# A nanobody against an OmpA family protein

The target, an OmpA family protein: MRELYGPERVVDQLTLGSVVAPPQWQQYVQKMLSPSLKQVSRGQLSIQGNAIELRGEVANEAVRQQVASDLSQTLNPTYTVRNGLRVAVQEQAVVDQALANRIVEFEPGSAVLRPTAQPILDEMATAMARLKGRHFEVIGHTDASGSRAANVSLSLARAQSVKRYLTGKGLPADSIAISGLGPDQPVASNETDEGRARNRRIEFRVGS

The starting nanobody, numbered sequentially along its chain: EVQLVESGGGLVQAGGSLRLSCVASGIDLENLLMAWYRQPPGNERDWVANIRRLLTNYADSVKGRFTVSRDNAKNTLYLQMNSLEPEDTATYYCWDFVQNIWGQGTLVTVSS

Folding the sequences together gives this model.
């Protein structure tokens, strides 16, 4: 019965895949396949006899085919390679679609969420839960009214309130970073009421 | 390969100052969200400060005492820590949001 073998963890591309393997095998695979493996997220490599399976996520079908082809060309021809890579869902688009250009509302001058924010944040929590193992950033923004220092503080406090809501829905606290950018990144004119309302927003970003 | 390497930790008396550095390689820090975290002995890791471009945010516990900054030419992140208190004793880590990469940490001990 064959013992489980696998590559040494690759920090940038194969961060979660591990199986006990002979020490030199891991270095050999990393050395020969490192450029290709940089394109794989959450990759795992497993060996059973002469069958090698590569699992993980890549950005598109072209990358999926190229990584498997590179592996096959690098290995001894007697090995067979199973391409278990999946094309990842466009992860930022998942979060953007859940927001659907809606505004997470707060009480005036406050970091207290209004009840209208709850359905938005419930849908966001569901979307973020689908992206297991990802890191997120919640970014608060203001319009340009008032002092910049107060707006930076308010926007950060608002991001904290959103994070608390999302963690209350079961998202890991250590997966959510917060930022308060105050008025420094407007998306509309601060000279109109409509533009200022659009600048008073919460932005959600997905990291690796 | 992206690496973050912290340095500048050490033993310091309460009320003293210390400056931590985080040298980055394999990544350009200028437009990234970068942060400092700390882990007090026997406790969970706490957020300290972050920086993106020129905008900084601070945890309430360090506001007015700590300053985060970046030198783009040296690709280095700094944490200037003034008026240190024994409660600031921790291992300090730098962090990159995009790659979710942590440094190895540097220990700061503040004696009373």
């Amino acid at each position: 019965m064959r013992e489980l073998y696998g590559p040494e963890r690759v920090v940038d591309q194969l961060t979660l895949g591990s199986v006990v393997a002979p020490p030199q095998w891991q270095q050999y695979v990393q050395k020969m396949l490192s450029p290709s493996l940089k394109q794989v997220s959450r990759g795992q490599l497993s060996i059973q006899g002469n069958a090698i399976e590569l699992r993980g996520e890549v950005a598109n079908e072209a990358v999926r085919q190229q990584v498997a082809s590179d592996l096959s060309q690098t290995l001894n021809p007697t090995y067979t390679v199973r391409n278990g890579l999946r094309v990842a869902v466009q992860e930022q688009a998942v979060v953007d679609q859940a927001l659907a250009n809606r505004i997470v509302e707060f009480e005036p001058g406050s970091a207290v969420l209004r009840p209208t924010a709850q359905p938005i944040l419930d849908e966001m929590a569901t979307a973020m839960a689908r992206l297991k193992g990802r890191h997120f950033e919640v970014i608060g923004h203001t319009d340009a009214s008032g002092s910049r220092a107060a707006n930076v503080s308010l926007s950060l406090a608002r991001a904290q309130s959103v994070k608390r809501y999302l963690t209350g829905k079961g998202l890991p606290a250590d997966s959510i970073a917060i930022s308060g950018l105050g008025p420094d990144q407007p998306v509309a004119s601060n000279e109109t009421d409509e533009g200022r309302a659009r600048n008073r927003r919460i932005e959600f970003r997905v990291g690796s | 390969e992206v690496q973050l390497v912290e340095s500048g930790g050490g033993l310091v008396q309460a009320g003293g100052s210390l400056r931590l550095s985080c040298v980055a390689s394999g990544i350009d820090l200028e437009n990234l969200l970068m942060a400092w975290y700390r882990q007090p002995p026997g406790n969970e890791r706490d957020w300290v400060a972050n920086i993106r471009r020129l905008l900084t945010n601070y945890a309430d516990s360090v506001k007015g005492r700590f300053t985060v900054s970046r030198d783009n030419a040296k690709n280095t992140l700094y944490l200037q820590m003034n008026s240190l208190e024994p409660e600031d004793t921790a291992t300090y880590y730098c962090w990159d949001f995009v790659q979710n990469i942590w440094g190895q940490g540097t220990l700061v001990t503040v004696s009373s």

All structures and binding effects here were predicted by a model, so experiments might tell a different story.

## The CDR2 and CDR3 loops

Let's begin with a pair of substitutions, L55M/F97Y. The binder's Leu55, in CDR2, rested against target Leu181 and Asp184, while Phe97, in CDR3, lay across target residues His135 to Glu137 and Arg205 to Gly207. This design was predicted to bind far worse than the start. It had no reliable pose, and either the flexible methionine or the added hydroxyl could have been responsible.

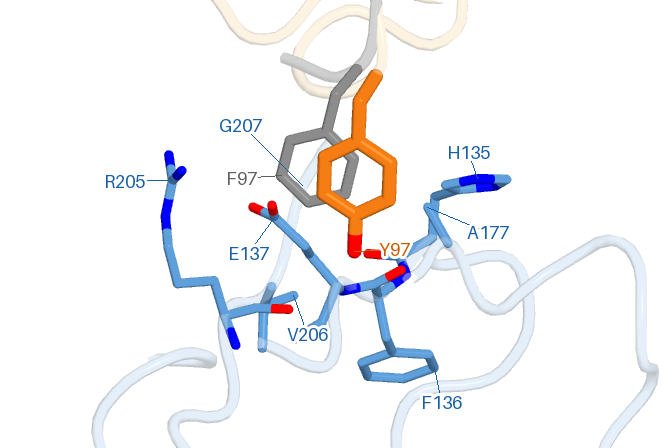
F97Y overlaid on the earlier pose near target His135, Glu137 and Arg205, with the old side chain gray, the new one orange and target residues blue. Dashes in these pictures mark polar contacts in a single prediction; the text counts only contacts that most of the models share.

Back on the starting sequence came N57D/V98A. The binder's Asn57 touched target Leu156, Ser179 and Gly180, hydrogen bonding to the Gly180 backbone, and Val98 bonded through its own backbone to target Ser208. Predicted affinity decreased sharply. The binder could not be placed with confidence, perhaps because of the new charge, though the smaller alanine might also have mattered.

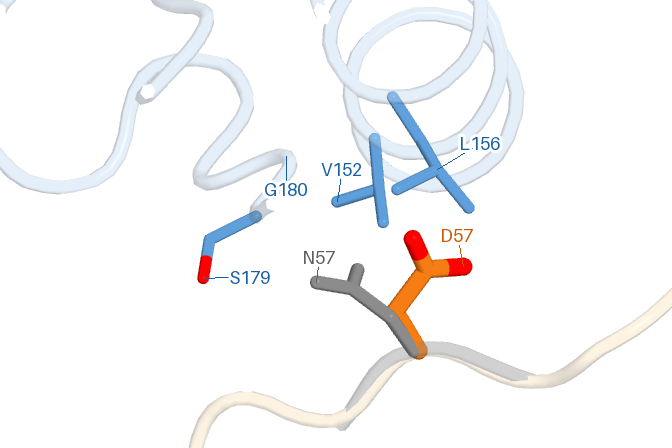
N57D overlaid near target Leu156, Ser179 and Gly180.

## Along the target's strands

What about N50F alone? Asn50, in the binder's CDR2, made a hydrogen bond to the backbone of target Ile178. The design ranked far lower, with no convincing pose. A phenyl ring cannot make that bond, and it may also have crowded the strand.

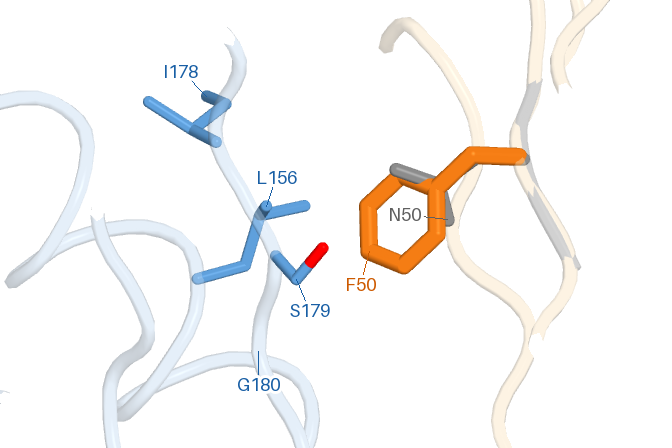
N50F overlaid near target Leu156, Ile178 and Ser179.

In L33F/Y58L, the binder residues replaced were Leu33 of CDR1, which leaned on target Glu137, and Tyr58, which only grazed target Leu156. Together, the substitutions were expected to hurt badly. With no trustworthy contacts to inspect, we could not assign the loss to either one.

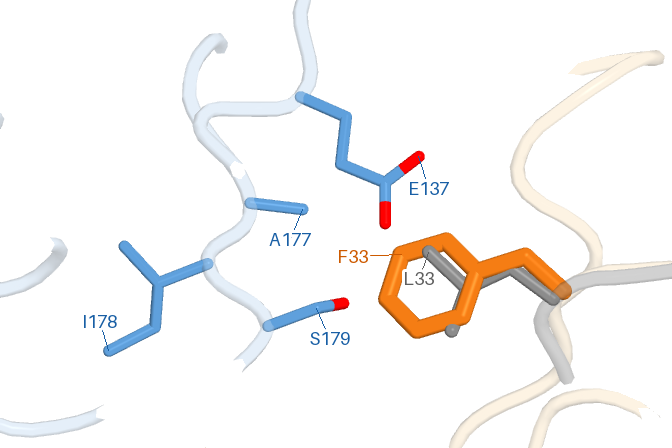
L33F overlaid near target Glu137, Ala177 and Ser179.

Then N50Q lengthened the binder side chain that bonded to target Ile178, keeping its amide. It was predicted to be very harmful, and the pose was uncertain. Since both glutamine and phenylalanine fared poorly, the position probably needed asparagine's short reach as well as its polarity.

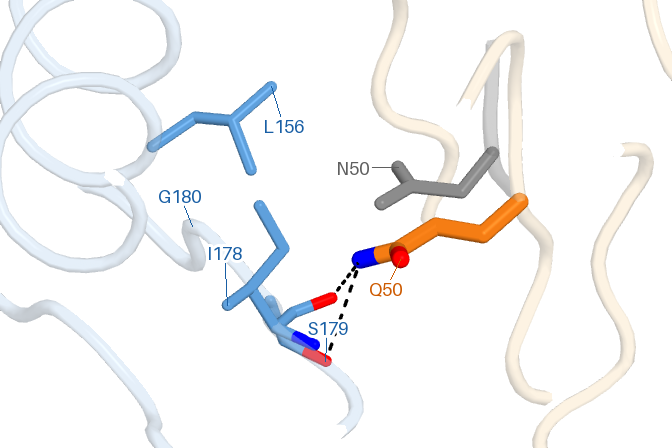
N50Q beside target Leu156, Ile178 and Ser179.

Now consider R52T. The binder's Arg52 formed a salt bridge with target Glu137, but also sat near the like charge of target Arg205. Predicted affinity decreased steeply. The nanobody adopted a different pose, with Thr52 against target Tyr28, which suggested that the salt bridge had helped hold the original orientation. The starting design remained the current lead.

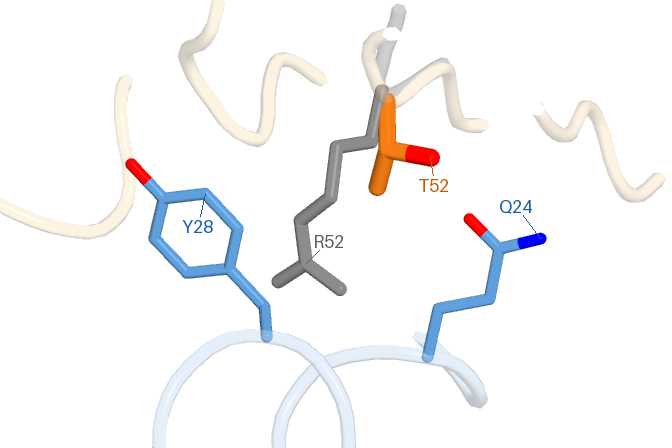
R52T near target Gln24 and Tyr28, with the earlier binder overlaid on the variant's pose.

## Around target Gly180 and Leu181

L55I shifted the branch point of the binder side chain lying against target Leu181 and Asp184. This design was predicted to bind better, and it became the current lead. Ile55 touched the same residues, so the contacts did not explain the gain. Possibly a side chain branched nearer the backbone fitted more snugly or steadied the loop.

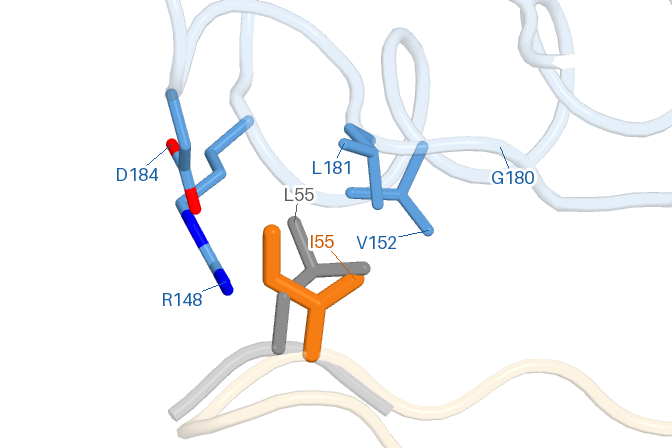
L55I beside target Val152, Leu181 and Asp184.

On that background, I55V/N57H trimmed the binder residue beside target Leu181 and Asp184, and put a ring in place of the amide bonded to target Gly180. The pair ranked far below the current lead. No dependable pose emerged, and this design alone could not separate the two effects.

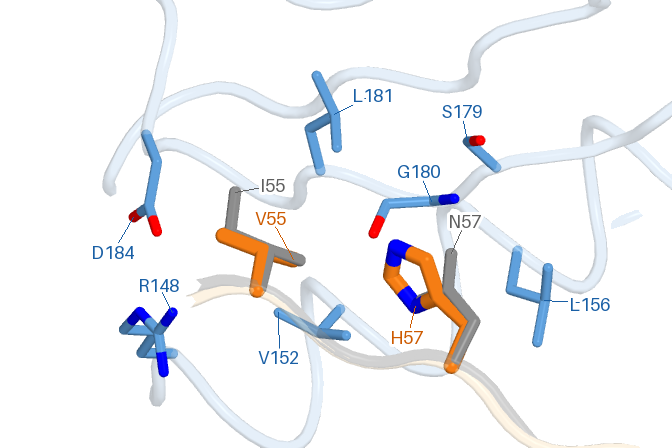
I55V/N57H overlaid near target Leu156, Gly180, Leu181 and Asp184.

Next, with Ile55 retained, came N57D by itself, turning the amide that bonded to target Gly180 into a carboxylate. It was expected to hurt greatly, and its placement was unresolved. Aspartate has nearly the shape of asparagine, so the likely trouble was its charge or the loss of a hydrogen bond donor.

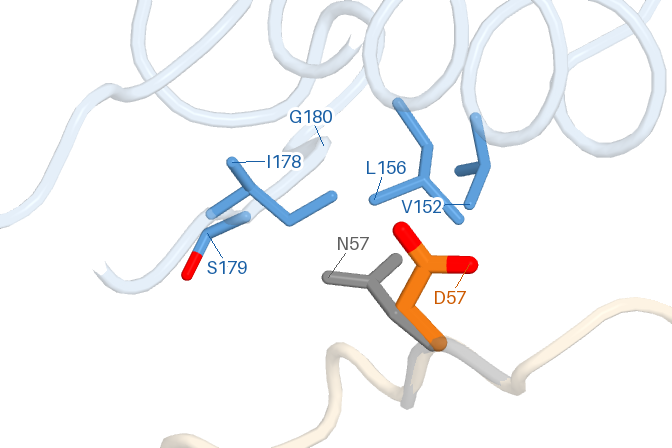
N57D overlaid near target Leu156, Ile178, Ser179 and Gly180.

## Facing target Glu137 and Leu156

L33Q put a polar amide where the binder's leucine had rested on target Glu137. The design was predicted to bind much worse and gave no clear pose. A polar partner for glutamate sounds sensible, but leucine was perhaps supplying nonpolar packing that glutamine could not match.

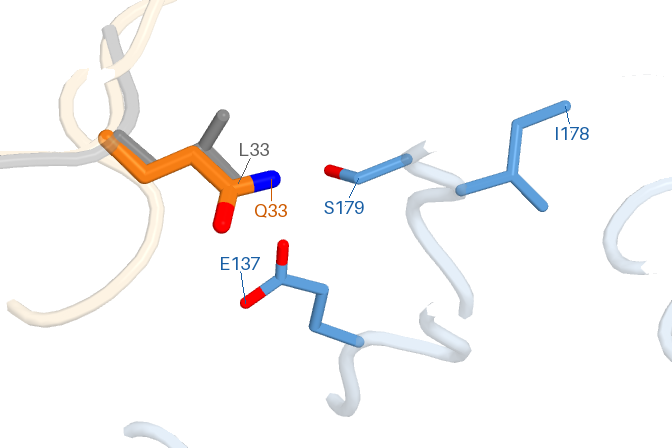
L33Q overlaid near target Glu137, Ile178 and Ser179.

N57H then appeared alone, replacing the asparagine nestled against target Leu156, Ser179 and Gly180. It was predicted to be strongly harmful, leaving no credible pose. Histidine can donate a hydrogen bond, but its ring may have had the wrong size or geometry. This substitution could therefore have accounted for the I55V/N57H result by itself.

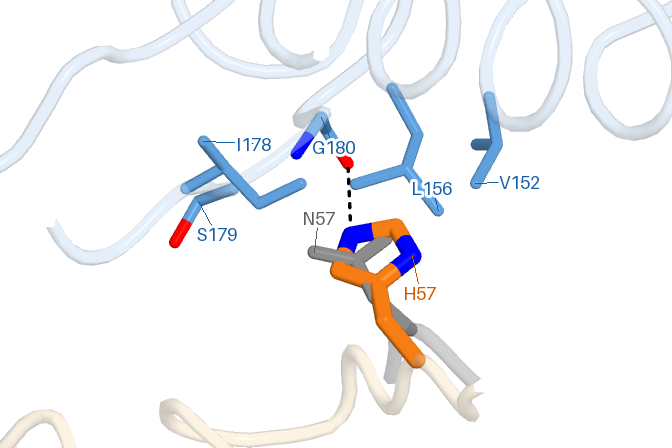
N57H beside target Leu156, Ser179 and Gly180.

Would a nonpolar residue behave differently there? N57L exchanged the amide next to target Leu156 and Gly180 for a hydrocarbon of similar size. It ranked far lower, again without a settled pose. Any extra hydrophobic contact apparently could not replace the bond to the target backbone.

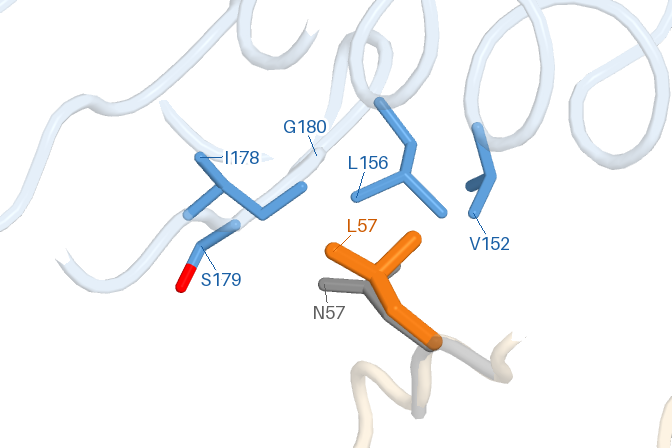
N57L overlaid near target Val152, Leu156 and Gly180.

## The target's loops at His135, Leu181 and Ser208

Over in CDR3, N100D added a negative charge to the binder residue touching target His135. Predicted affinity decreased greatly, and the binding mode was uncertain. Histidine is often neutral, so aspartate may have paid the cost of shedding water without gaining a salt bridge.

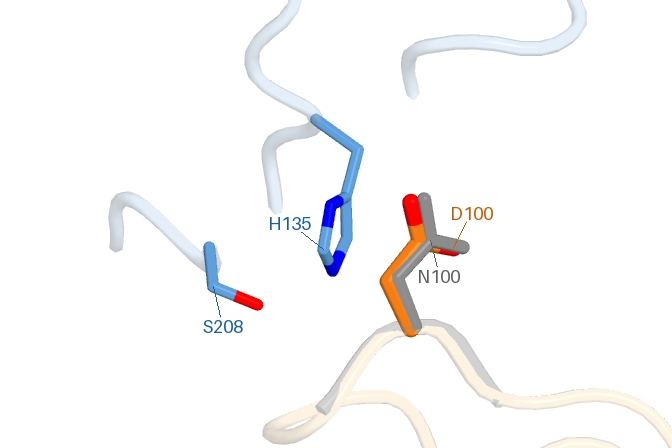
N100D overlaid near target His135 and Ser208.

I55H/N100Q changed two binder loops, at Ile55 against target Leu181 and Asp184, and at Asn100 against target His135. The combination was expected to hurt severely. No reliable structure showed why, although either larger side chain might have been hard to accommodate.

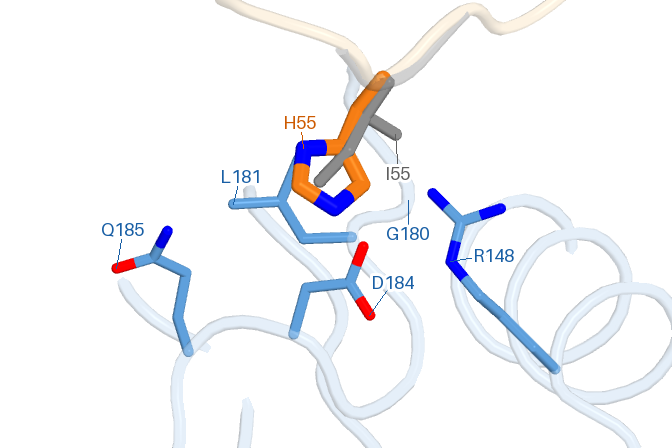
I55H overlaid near target Arg148, Leu181 and Asp184.

I55V/V98P shortened the binder side chain at target Leu181 and Asp184, and introduced proline where the Val98 backbone bonded to target Ser208. This design ranked higher and became the current lead. Val55 kept both neighbours and also touched target Val152, while Pro98 preserved the backbone bonds to Ser208. Elsewhere in the binder, Arg52 gained contact with target Leu181, Asn57 lost contact with target Ser179, and Phe97 lost a backbone hydrogen bond to target His135. Valine may have let CDR2 settle closer, or proline may have stiffened CDR3, but neither was tested alone.

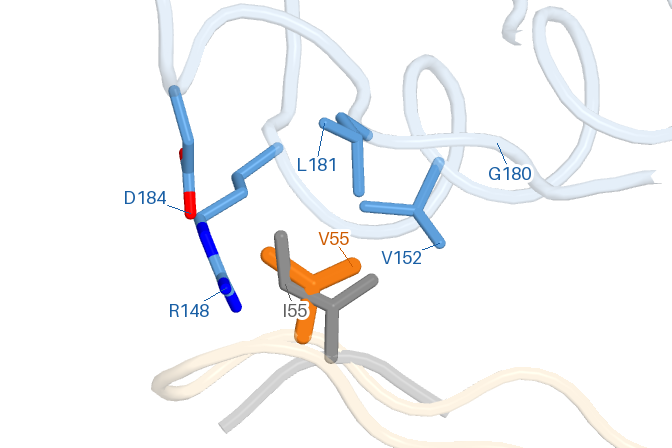
I55V beside target Arg148, Val152, Leu181 and Asp184.

## The whole interface

That design was the best overall. It differed from the start by L55V/V98P, ranked far higher, and had a confidently predicted interface.

Its sequence: EVQLVESGGGLVQAGGSLRLSCVASGIDLENLLMAWYRQPPGNERDWVANIRRLVTNYADSVKGRFTVSRDNAKNTLYLQMNSLEPEDTATYYCWDFPQNIWGQGTLVTVSS

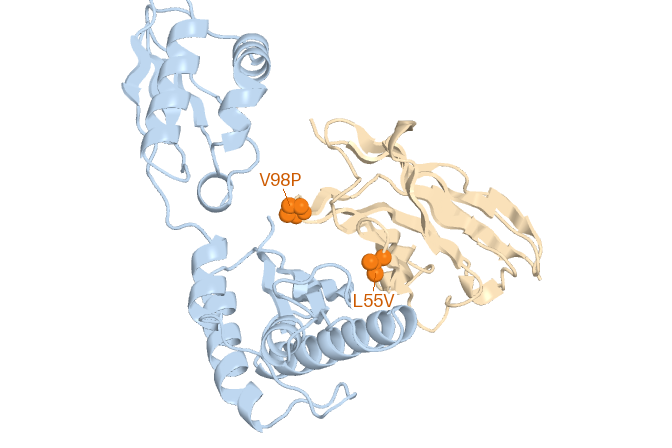
The final complex, with the target pale blue, the binder pale orange and the side chains changed by L55V/V98P as orange spheres.

So what did this target want from a binder? The predictions favored asparagine at binder positions 50 and 57, bonding to the target backbone at Ile178 and Gly180, and arginine at 52, paired with target Glu137. They also favored keeping binder Leu33 against target Glu137 and Asn100 against target His135. Aromatic packing came from the binder's Trp47 on target Leu156, Trp95 on target His135 and Ala177, and Phe97 across neighbouring strands, though none was varied alone.

The room for predicted improvement lay in a compact, nonpolar, beta-branched residue at binder position 55: isoleucine, or valine together with Pro98, whose backbone still met target Ser208. The predictions argued against enlarging Asn50, giving Asn57 a charge, a ring or a hydrocarbon side chain, removing the Arg52 salt bridge, or placing glutamine at 33 or aspartate at 100.